# Nanobody variants against a COQ10 START domain protein

The target is a Coenzyme Q-binding protein COQ10 START domain-containing protein, possibly a single domain of it.

Target sequence: MLLFVRCVTMENAMPQISRTALVPYSAEQMYQLVNDVKSYPQFIPGCTGSRVLESGPTQMTAAVDVSKAGISKTFTTRNTLTSNQSILMHLVDGPFKKLMGGWKFTPLSADACRIEFHLDFEFTNKLIELAFGRIFKELASNMVQAFTTRAKEVYSVA

Starting nanobody: QVQLVETGGGLVQAGGSLRLSCAASGRGVNTAIMAWFRQAPGTEREFVALISRGGSTEYADSVKGRFVISRDNDKNMAYLQMNSLKSEDTAIYYCGALIFYYDDSRGQLDFTVYWGQGTQVTVSS

Predicted structure:
Amino acid sequence: MLLFVRCVTMENAMPQISRTALVPYSAEQMYQLVNDVKSYPQFIPGCTGSRVLESGPTQMTAAVDVSKAGISKTFTTRNTLTSNQSILMHLVDGPFKKLMGGWKFTPLSADACRIEFHLDFEFTNKLIELAFGRIFKELASNMVQAFTTRAKEVYSVA
Amino acid sequence: QVQLVETGGGLVQAGGSLRLSCAASGRGVNTAIMAWFRQAPGTEREFVALISRGGSTEYADSVKGRFVISRDNDKNMAYLQMNSLKSEDTAIYYCGALIFYYDDSRGQLDFTVYWGQGTQVTVSS
Repeated sequence: MLLFVRCVTMENAMPQISRTALVPYSAEQMYQLVNDVKSYPQFIPGCTGSRVLESGPTQMTAAVDVSKAGISKTFTTRNTLTSNQSILMHLVDGPFKKLMGGWKFTPLSADACRIEFHLDFEFTNKLIELAFGRIFKELASNMVQAFTTRAKEVYSVA
Repeated sequence: QVQLVETGGGLVQAGGSLRLSCAASGRGVNTAIMAWFRQAPGTEREFVALISRGGSTEYADSVKGRFVISRDNDKNMAYLQMNSLKSEDTAIYYCGALIFYYDDSRGQLDFTVYWGQGTQVTVSS
């Protein structure tokens, strides 16, 4: 059996955060929602700002502000985009030694998909972890639910 | 600007003691979480001890019971009393400070970590 480090999904690593949901929205709908980074502050708890710094058909650089109790921190990722299939995130700048992860969108039908979120990270040091760790872990753990809830708002007009 | 200056390093025999001092100056240092880290050649900088603004402490397992961190908020000083020193305690010791600041562009608090230049501690057998 051949192991491909770059081709192994983040599910085969031991990521700190791993979340999955089945949703009654297409892979295209969920990809577009997740890739719309500038809208994140409207619905992601703990996200108070976002900016797209660079954008292209296969990549995007984005900065996200994470805040709780009046304390905030910014981190920046370079995202590798595979339209309607995946968004892979790599750290550019932030309070981490490493941050890597992303989203995978697997069609179940024309109007349903499985979404997966995986994240592996290590804070720069113990002081940073003390100040920021709980806030970031809560945000990251709730990402799938935030997007599932948002999809109901955007795609299910009553 | 924030500056941290470590003093008190030196050469000491195994089983001996040293006391390190960190003088902090600059905006926000009176609210800082103060810490000591150390780095031996060929290793990453590792956590040793921290003390919160309110006096709560945390220690790395390797130093627990031997090292005591303390602070003097009136003088903006942090101290590391190192007892029962071992050869594996040989390292450059860095004072670190986590300081909150107001980010005018976002209208919120942010934080940054400042480091001193380090002081050498050498424990001989």

The target's site includes strand residues Ile71 to Thr74, Lys97 and Glu122, loop residues Gly70 and Asn125, and a helical stretch from Lys126 to Phe132. Numbering is sequential along each chain and follows no antibody scheme. All structures and outcomes here come from computation, not measurement. Substitutions are always in the binder.

## 1. p.Gln108Val + p.Leu109Tyr

Does this CDR3 pair leave the starting affinity intact?

Prediction: No, affinity increases, and both substitutions carry forward. Val108 still rests against target Ser72 but loses glutamine's hydrogen bond. Tyr109, like leucine, packs against target Ile71 and pairs backbones with Gly70 and Ser72, though another bond to Ser72 disappears. These contacts do not explain the gain.

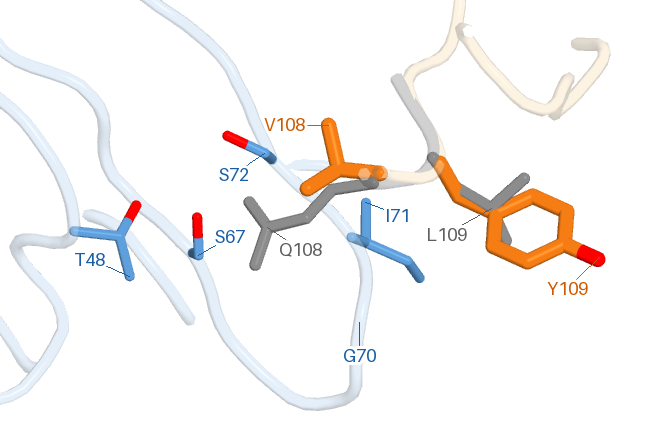
p.Gln108Val + p.Leu109Tyr near target Gly70, Ile71 and Ser72, with old side chains gray, new ones orange and target residues blue. Only one of the repeated predictions is pictured each time, with dashes for its possible hydrogen bonds; a bond that most other predictions lack is treated as absent in the text.

## 2. p.Tyr109Ala + p.Val113Asn

Is this CDR3 pair worth making?

Prediction: Probably not; binding falls sharply, and no reliable pose emerges. Tyr109 covered target Ile71, while Val113 touched Leu127 and Ile128. A tiny alanine and a polar asparagine probably serve these hydrophobic surfaces poorly.

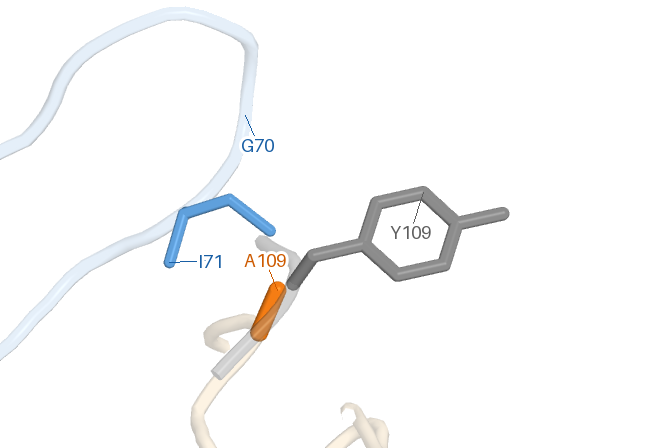
p.Tyr109Ala beside target Gly70 and Ile71.

## 3. p.Ala35Leu + p.Glu58Asp

Does this variant bind more tightly than the best design so far?

Prediction: No, binding is much weaker, and the placement is uncertain. Ala35 in CDR1 sat against target Leu127, where leucine may be too bulky. Glu58 in CDR2 formed a salt bridge with target Lys126, which the shorter aspartate may struggle to reach.

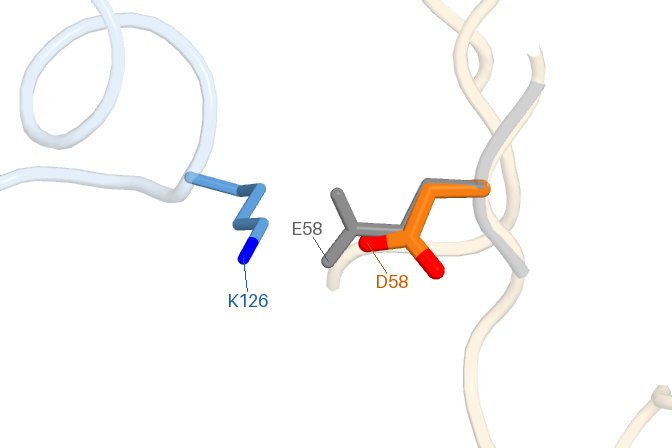
p.Glu58Asp beside target Lys126, overlaid on the earlier pose.

## 4. p.Phe100Tyr + p.Tyr109Ile + p.Phe111Tyr

Is affinity preserved through these CDR3 substitutions?

Prediction: No, it drops steeply, leaving no dependable model of the complex. Phe100 and Tyr109 both touched target Ile71. Phe111 nestled among target Ile71, Lys73, Ile128, Ala131 and Phe132, mostly nonpolar surroundings that may not accommodate a hydroxyl. Any of the three could be responsible.

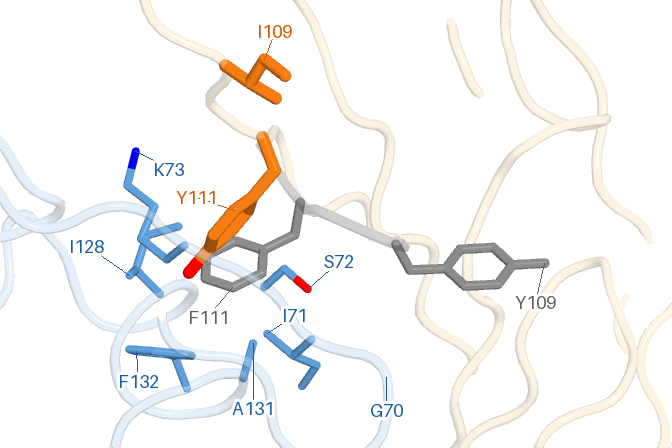
p.Tyr109Ile + p.Phe111Tyr near target Ile71, Lys73, Ile128 and Phe132.

## 5. p.Glu58Gln + p.Leu98Ile + p.Tyr109Trp

Would this combination pay off?

Prediction: Probably not; a large loss is expected, with the pose unresolved. Glutamine lacks the charge that paired Glu58 with target Lys126. Isoleucine branches differently from CDR3's Leu98, which fitted against target Leu127 and Ala131, and tryptophan may crowd target Ile71.

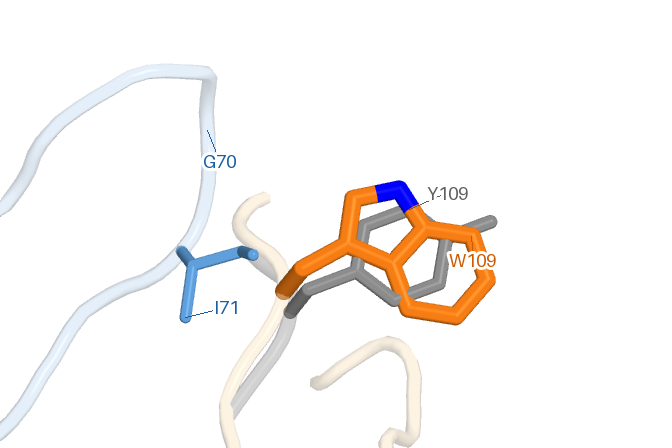
p.Tyr109Trp beside target Gly70 and Ile71.

## 6. p.Ser52Arg + p.Phe100Tyr

Does this pair grip the target more tightly than the best design so far?

Prediction: Yes, much more tightly, and both substitutions are kept. In CDR2, Ser52 had no stable contact, and Arg52 only grazes target Leu130. Tyr100 retains phenylalanine's contact with target Ile71 but loses Ala131. Such modest shifts leave the gain unexplained, but Tyr100's presence here suggests variant 4 suffered from its other substitutions.

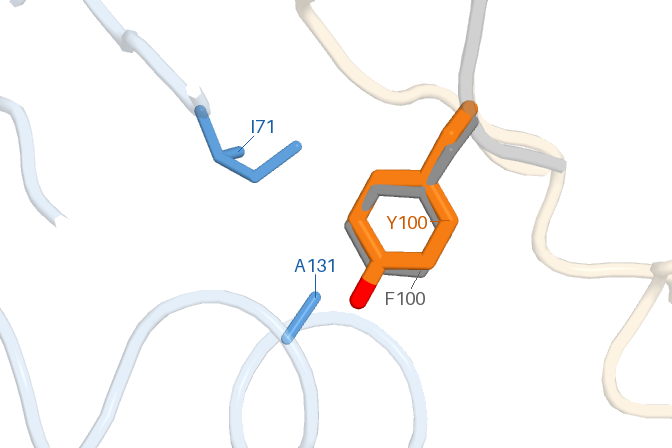
p.Phe100Tyr near target Ile71 and Ala131.

## 7. p.Leu98Gln + p.Asp110Ser

Does affinity hold steady with this CDR3 pair?

Prediction: No, it falls greatly. Gln98 keeps leucine's contact with target Leu127 but loses Ala131. Ser110 trades aspartate's salt bridge with target Lys73 for a hydrogen bond to the Ser72 backbone. Binder Ile33 gains contact with Leu127 and binder Arg106 bridges to target Asp65, apparently without compensating.

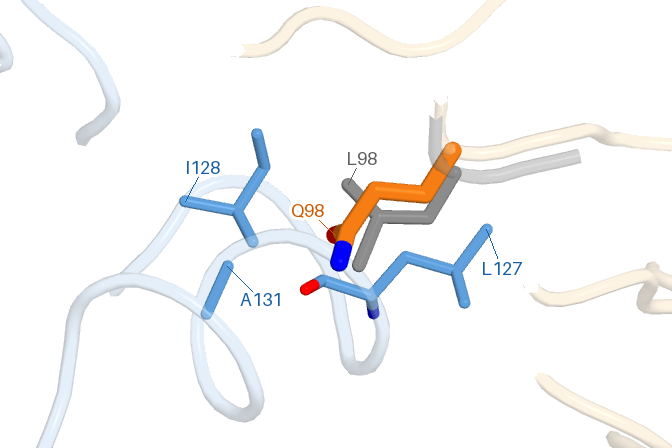
p.Leu98Gln near target Leu127, Ile128 and Ala131.

## 8. p.Leu50Met + p.Leu98Met + p.Val113Leu

Are these hydrophobic exchanges worthwhile?

Prediction: Probably not; binding declines heavily, with no trustworthy pose. Leu50 in CDR2 leaned on target Lys126, while Leu98 and Val113 shared target Leu127. All three replacements are longer, suggesting that shape matters here as well as hydrophobicity.

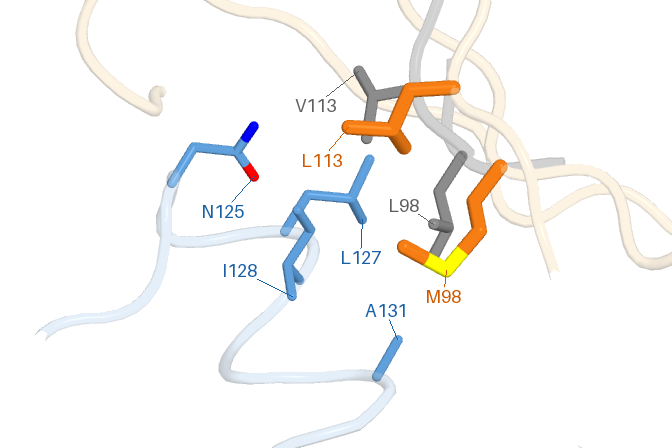
p.Leu98Met + p.Val113Leu near target Leu127, Ile128 and Ala131.

## 9. p.Glu58Ile + p.Ala97Phe + p.Arg106Tyr

Is binding tighter than in the best design so far?

Prediction: No, it is far weaker, and the binder cannot be placed reliably. Isoleucine cannot replace Glu58's salt bridge with target Lys126. In CDR3, Ala97 only brushed target Leu127, though a ring may not fit there, and tyrosine may miss Arg106's hydrogen bonds to target Ser72 and Thr74.

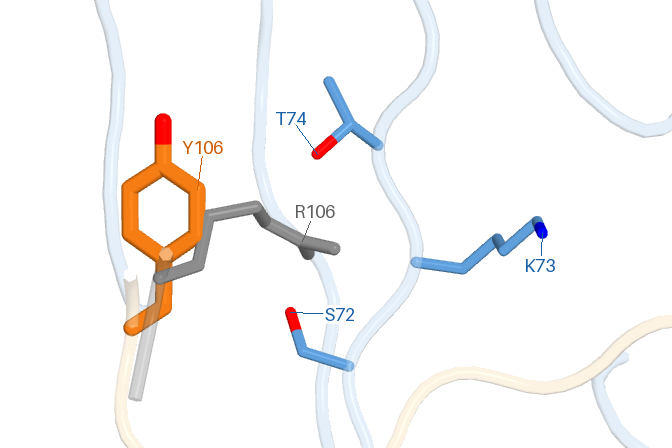
p.Arg106Tyr near target Ser72, Lys73 and Thr74.

## 10. p.Leu98Phe + p.Val113Ser

Do these substitutions leave affinity unchanged?

Prediction: No, affinity drops sharply, and the binder shifts position. Residue 98 now meets target Leu127 and Leu130 instead of Leu127 and Ala131. Ser113 has no lasting contact where valine touched Leu127 and Ile128. More bulk at one position and less at the other may unsettle the fit.

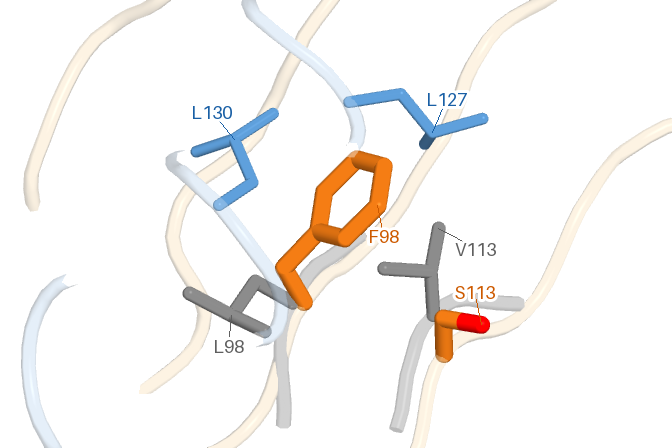
p.Leu98Phe + p.Val113Ser near target Leu127 and Leu130, with the two models superimposed.

## 11. p.Tyr100Leu + p.Phe111Trp

Is there anything to gain from this pair?

Prediction: Probably not; binding suffers badly, and the pose is in doubt. Leucine removes the ring that lay against target Ile71. Tryptophan may be too large for Phe111's space between the target's strand and helix.

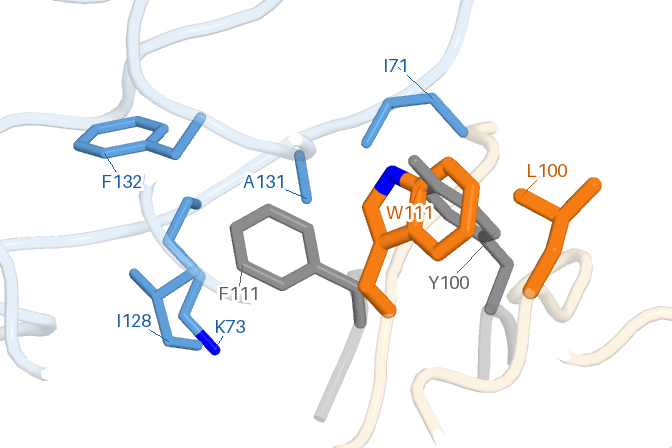
p.Tyr100Leu + p.Phe111Trp near target Ile71, Ile128 and Phe132, overlaid on the earlier pose.

## 12. p.Gly96Glu + p.Asp110Gln

Does this CDR3 variant outbind the best design so far?

Prediction: No, binding is much weaker. Gly96 skimmed target Leu127, whereas Glu96 hydrogen-bonds to Asn125. Gln110 rests on target Ser72, without aspartate's salt bridge to Lys73. As in variant 7, binder Arg106 bridges to target Asp65, and the shared decline suggests that the Lys73 pairing matters.

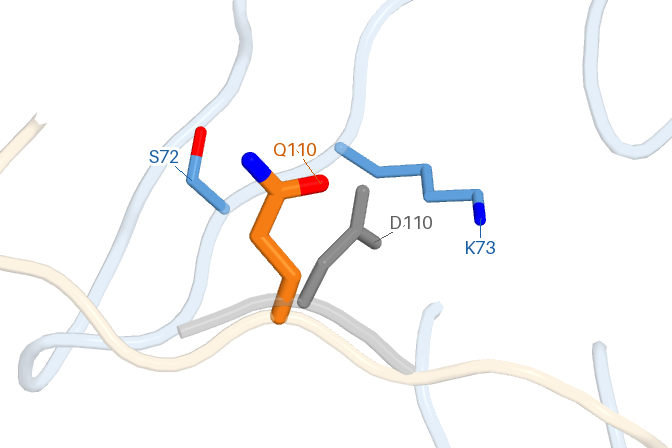
p.Asp110Gln beside target Ser72 and Lys73.

## 13. p.Ala35Met + p.Glu58Arg + p.Val113Gln

Is affinity maintained with this trio?

Prediction: No, it plunges, and no convincing pose remains. Methionine adds bulk where Ala35 met target Leu127. Arginine may repel Glu58's former partner, target Lys126, while glutamine brings polarity to Val113's place against Leu127 and Ile128.

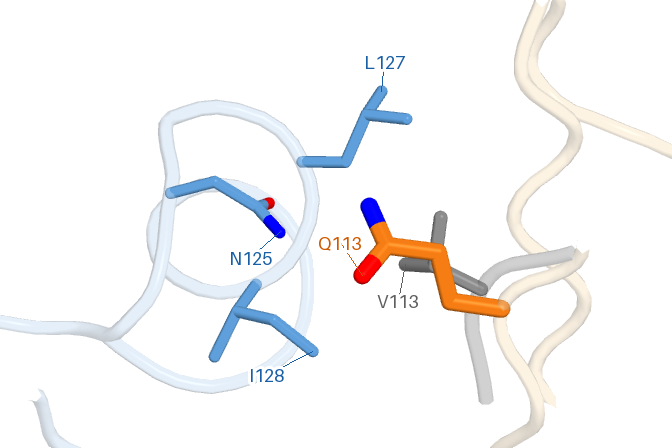
p.Val113Gln near target Asn125, Leu127 and Ile128, overlaid on the earlier pose.

## 14. p.Asn30Ser + p.Ile33Thr + p.Ala35Gly

Are these CDR1 substitutions worth adopting?

Prediction: Probably, yes; binding improves, and all three carry forward. Residue 30 has no consistent contact before or after, and Thr33 keeps isoleucine's contact with target Leu130. Gly35 touches target Leu127 more lightly than alanine did, while framework Trp115 gains contact with target Asn125. Smaller side chains may let the helix settle better, although no substitution can be credited alone.

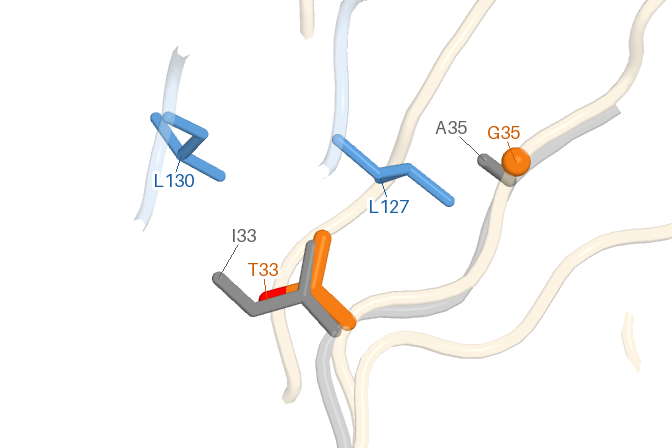
p.Ile33Thr + p.Ala35Gly near target Leu127 and Leu130.

## 15. p.Leu98Asp + p.Tyr100Glu

Does this acidic pair bind more tightly than the best design so far?

Prediction: No, far less tightly, and at a different site. Leu98 and Tyr100 covered target Leu127, Ala131 and Ile71. Now Asp98 touches target Leu22 and forms a salt bridge with Arg114, while Glu100 pairs with target Arg6. The original hydrophobic patch probably disfavors buried charges.

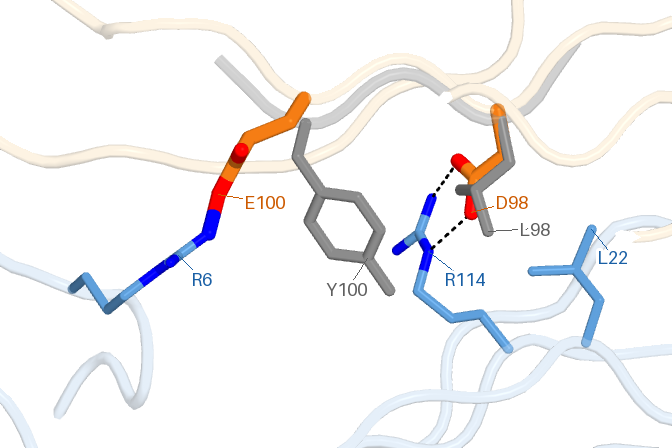
p.Leu98Asp + p.Tyr100Glu near target Arg6, Leu22 and Arg114, with the two models superimposed.

## 16. p.Arg52Val + p.Leu98Ile + p.Phe111Asp

Does affinity stay the same with these substitutions?

Prediction: No, it falls steeply, with no secure placement. Arg52 had only a glancing contact with target Leu130, and isoleucine reshapes the side chain facing Leu127 and Ala131. The likeliest cause is aspartate replacing Phe111's ring among target Ile71, Ile128 and Phe132.

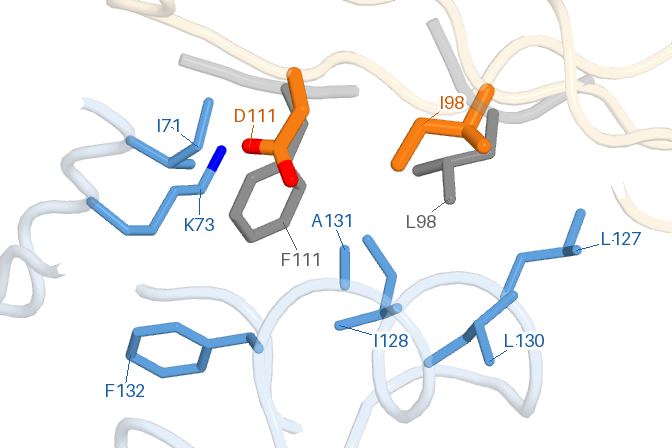
p.Leu98Ile + p.Phe111Asp near target Ile71, Leu127, Ile128 and Phe132, overlaid on the earlier pose.

## The overall best design

Variant 14, which includes the substitutions from variants 1 and 6, has a confidently modelled interface and is predicted to bind far better than the starting nanobody.

Final sequence: QVQLVETGGGLVQAGGSLRLSCAASGRGVSTATMGWFRQAPGTEREFVALIRRGGSTEYADSVKGRFVISRDNDKNMAYLQMNSLKSEDTAIYYCGALIYYYDDSRGVYDFTVYWGQGTQVTVSS

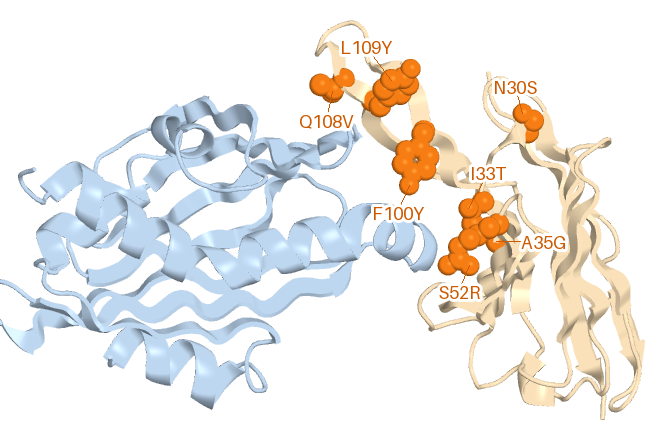
The final complex, with the target pale blue, the binder pale orange and side chains that differ from the start as orange spheres.

## What does this target want from a binder?

The predictions favor a closely fitted hydrophobic core, though substitutions always came in groups, so individual preferences are inferences. Binder Phe111 sits between the target's strand and helix, Leu98 and Val113 cover Leu127, and aromatic Tyr100 and Tyr109 meet Ile71. Binder Phe37, Phe47 and Leu50 add packing along target Asn125 to Leu127, and the CDR3 backbone hydrogen-bonds to Ser72 and Lys73.

Around this core, the models favor acids facing the target's lysines: Glu58 for Lys126, Asp110 for Lys73 and the unvaried Glu44 for Lys97. Binder position 35 appears best kept small, and Arg52 accompanies the large gain alongside Tyr100.

The predictions argue against bulk at binder position 35, removing the charge at 58 or 110, and polar or reshaped side chains at 98, 111 and 113, where even conservative exchanges appear only in much weaker variants.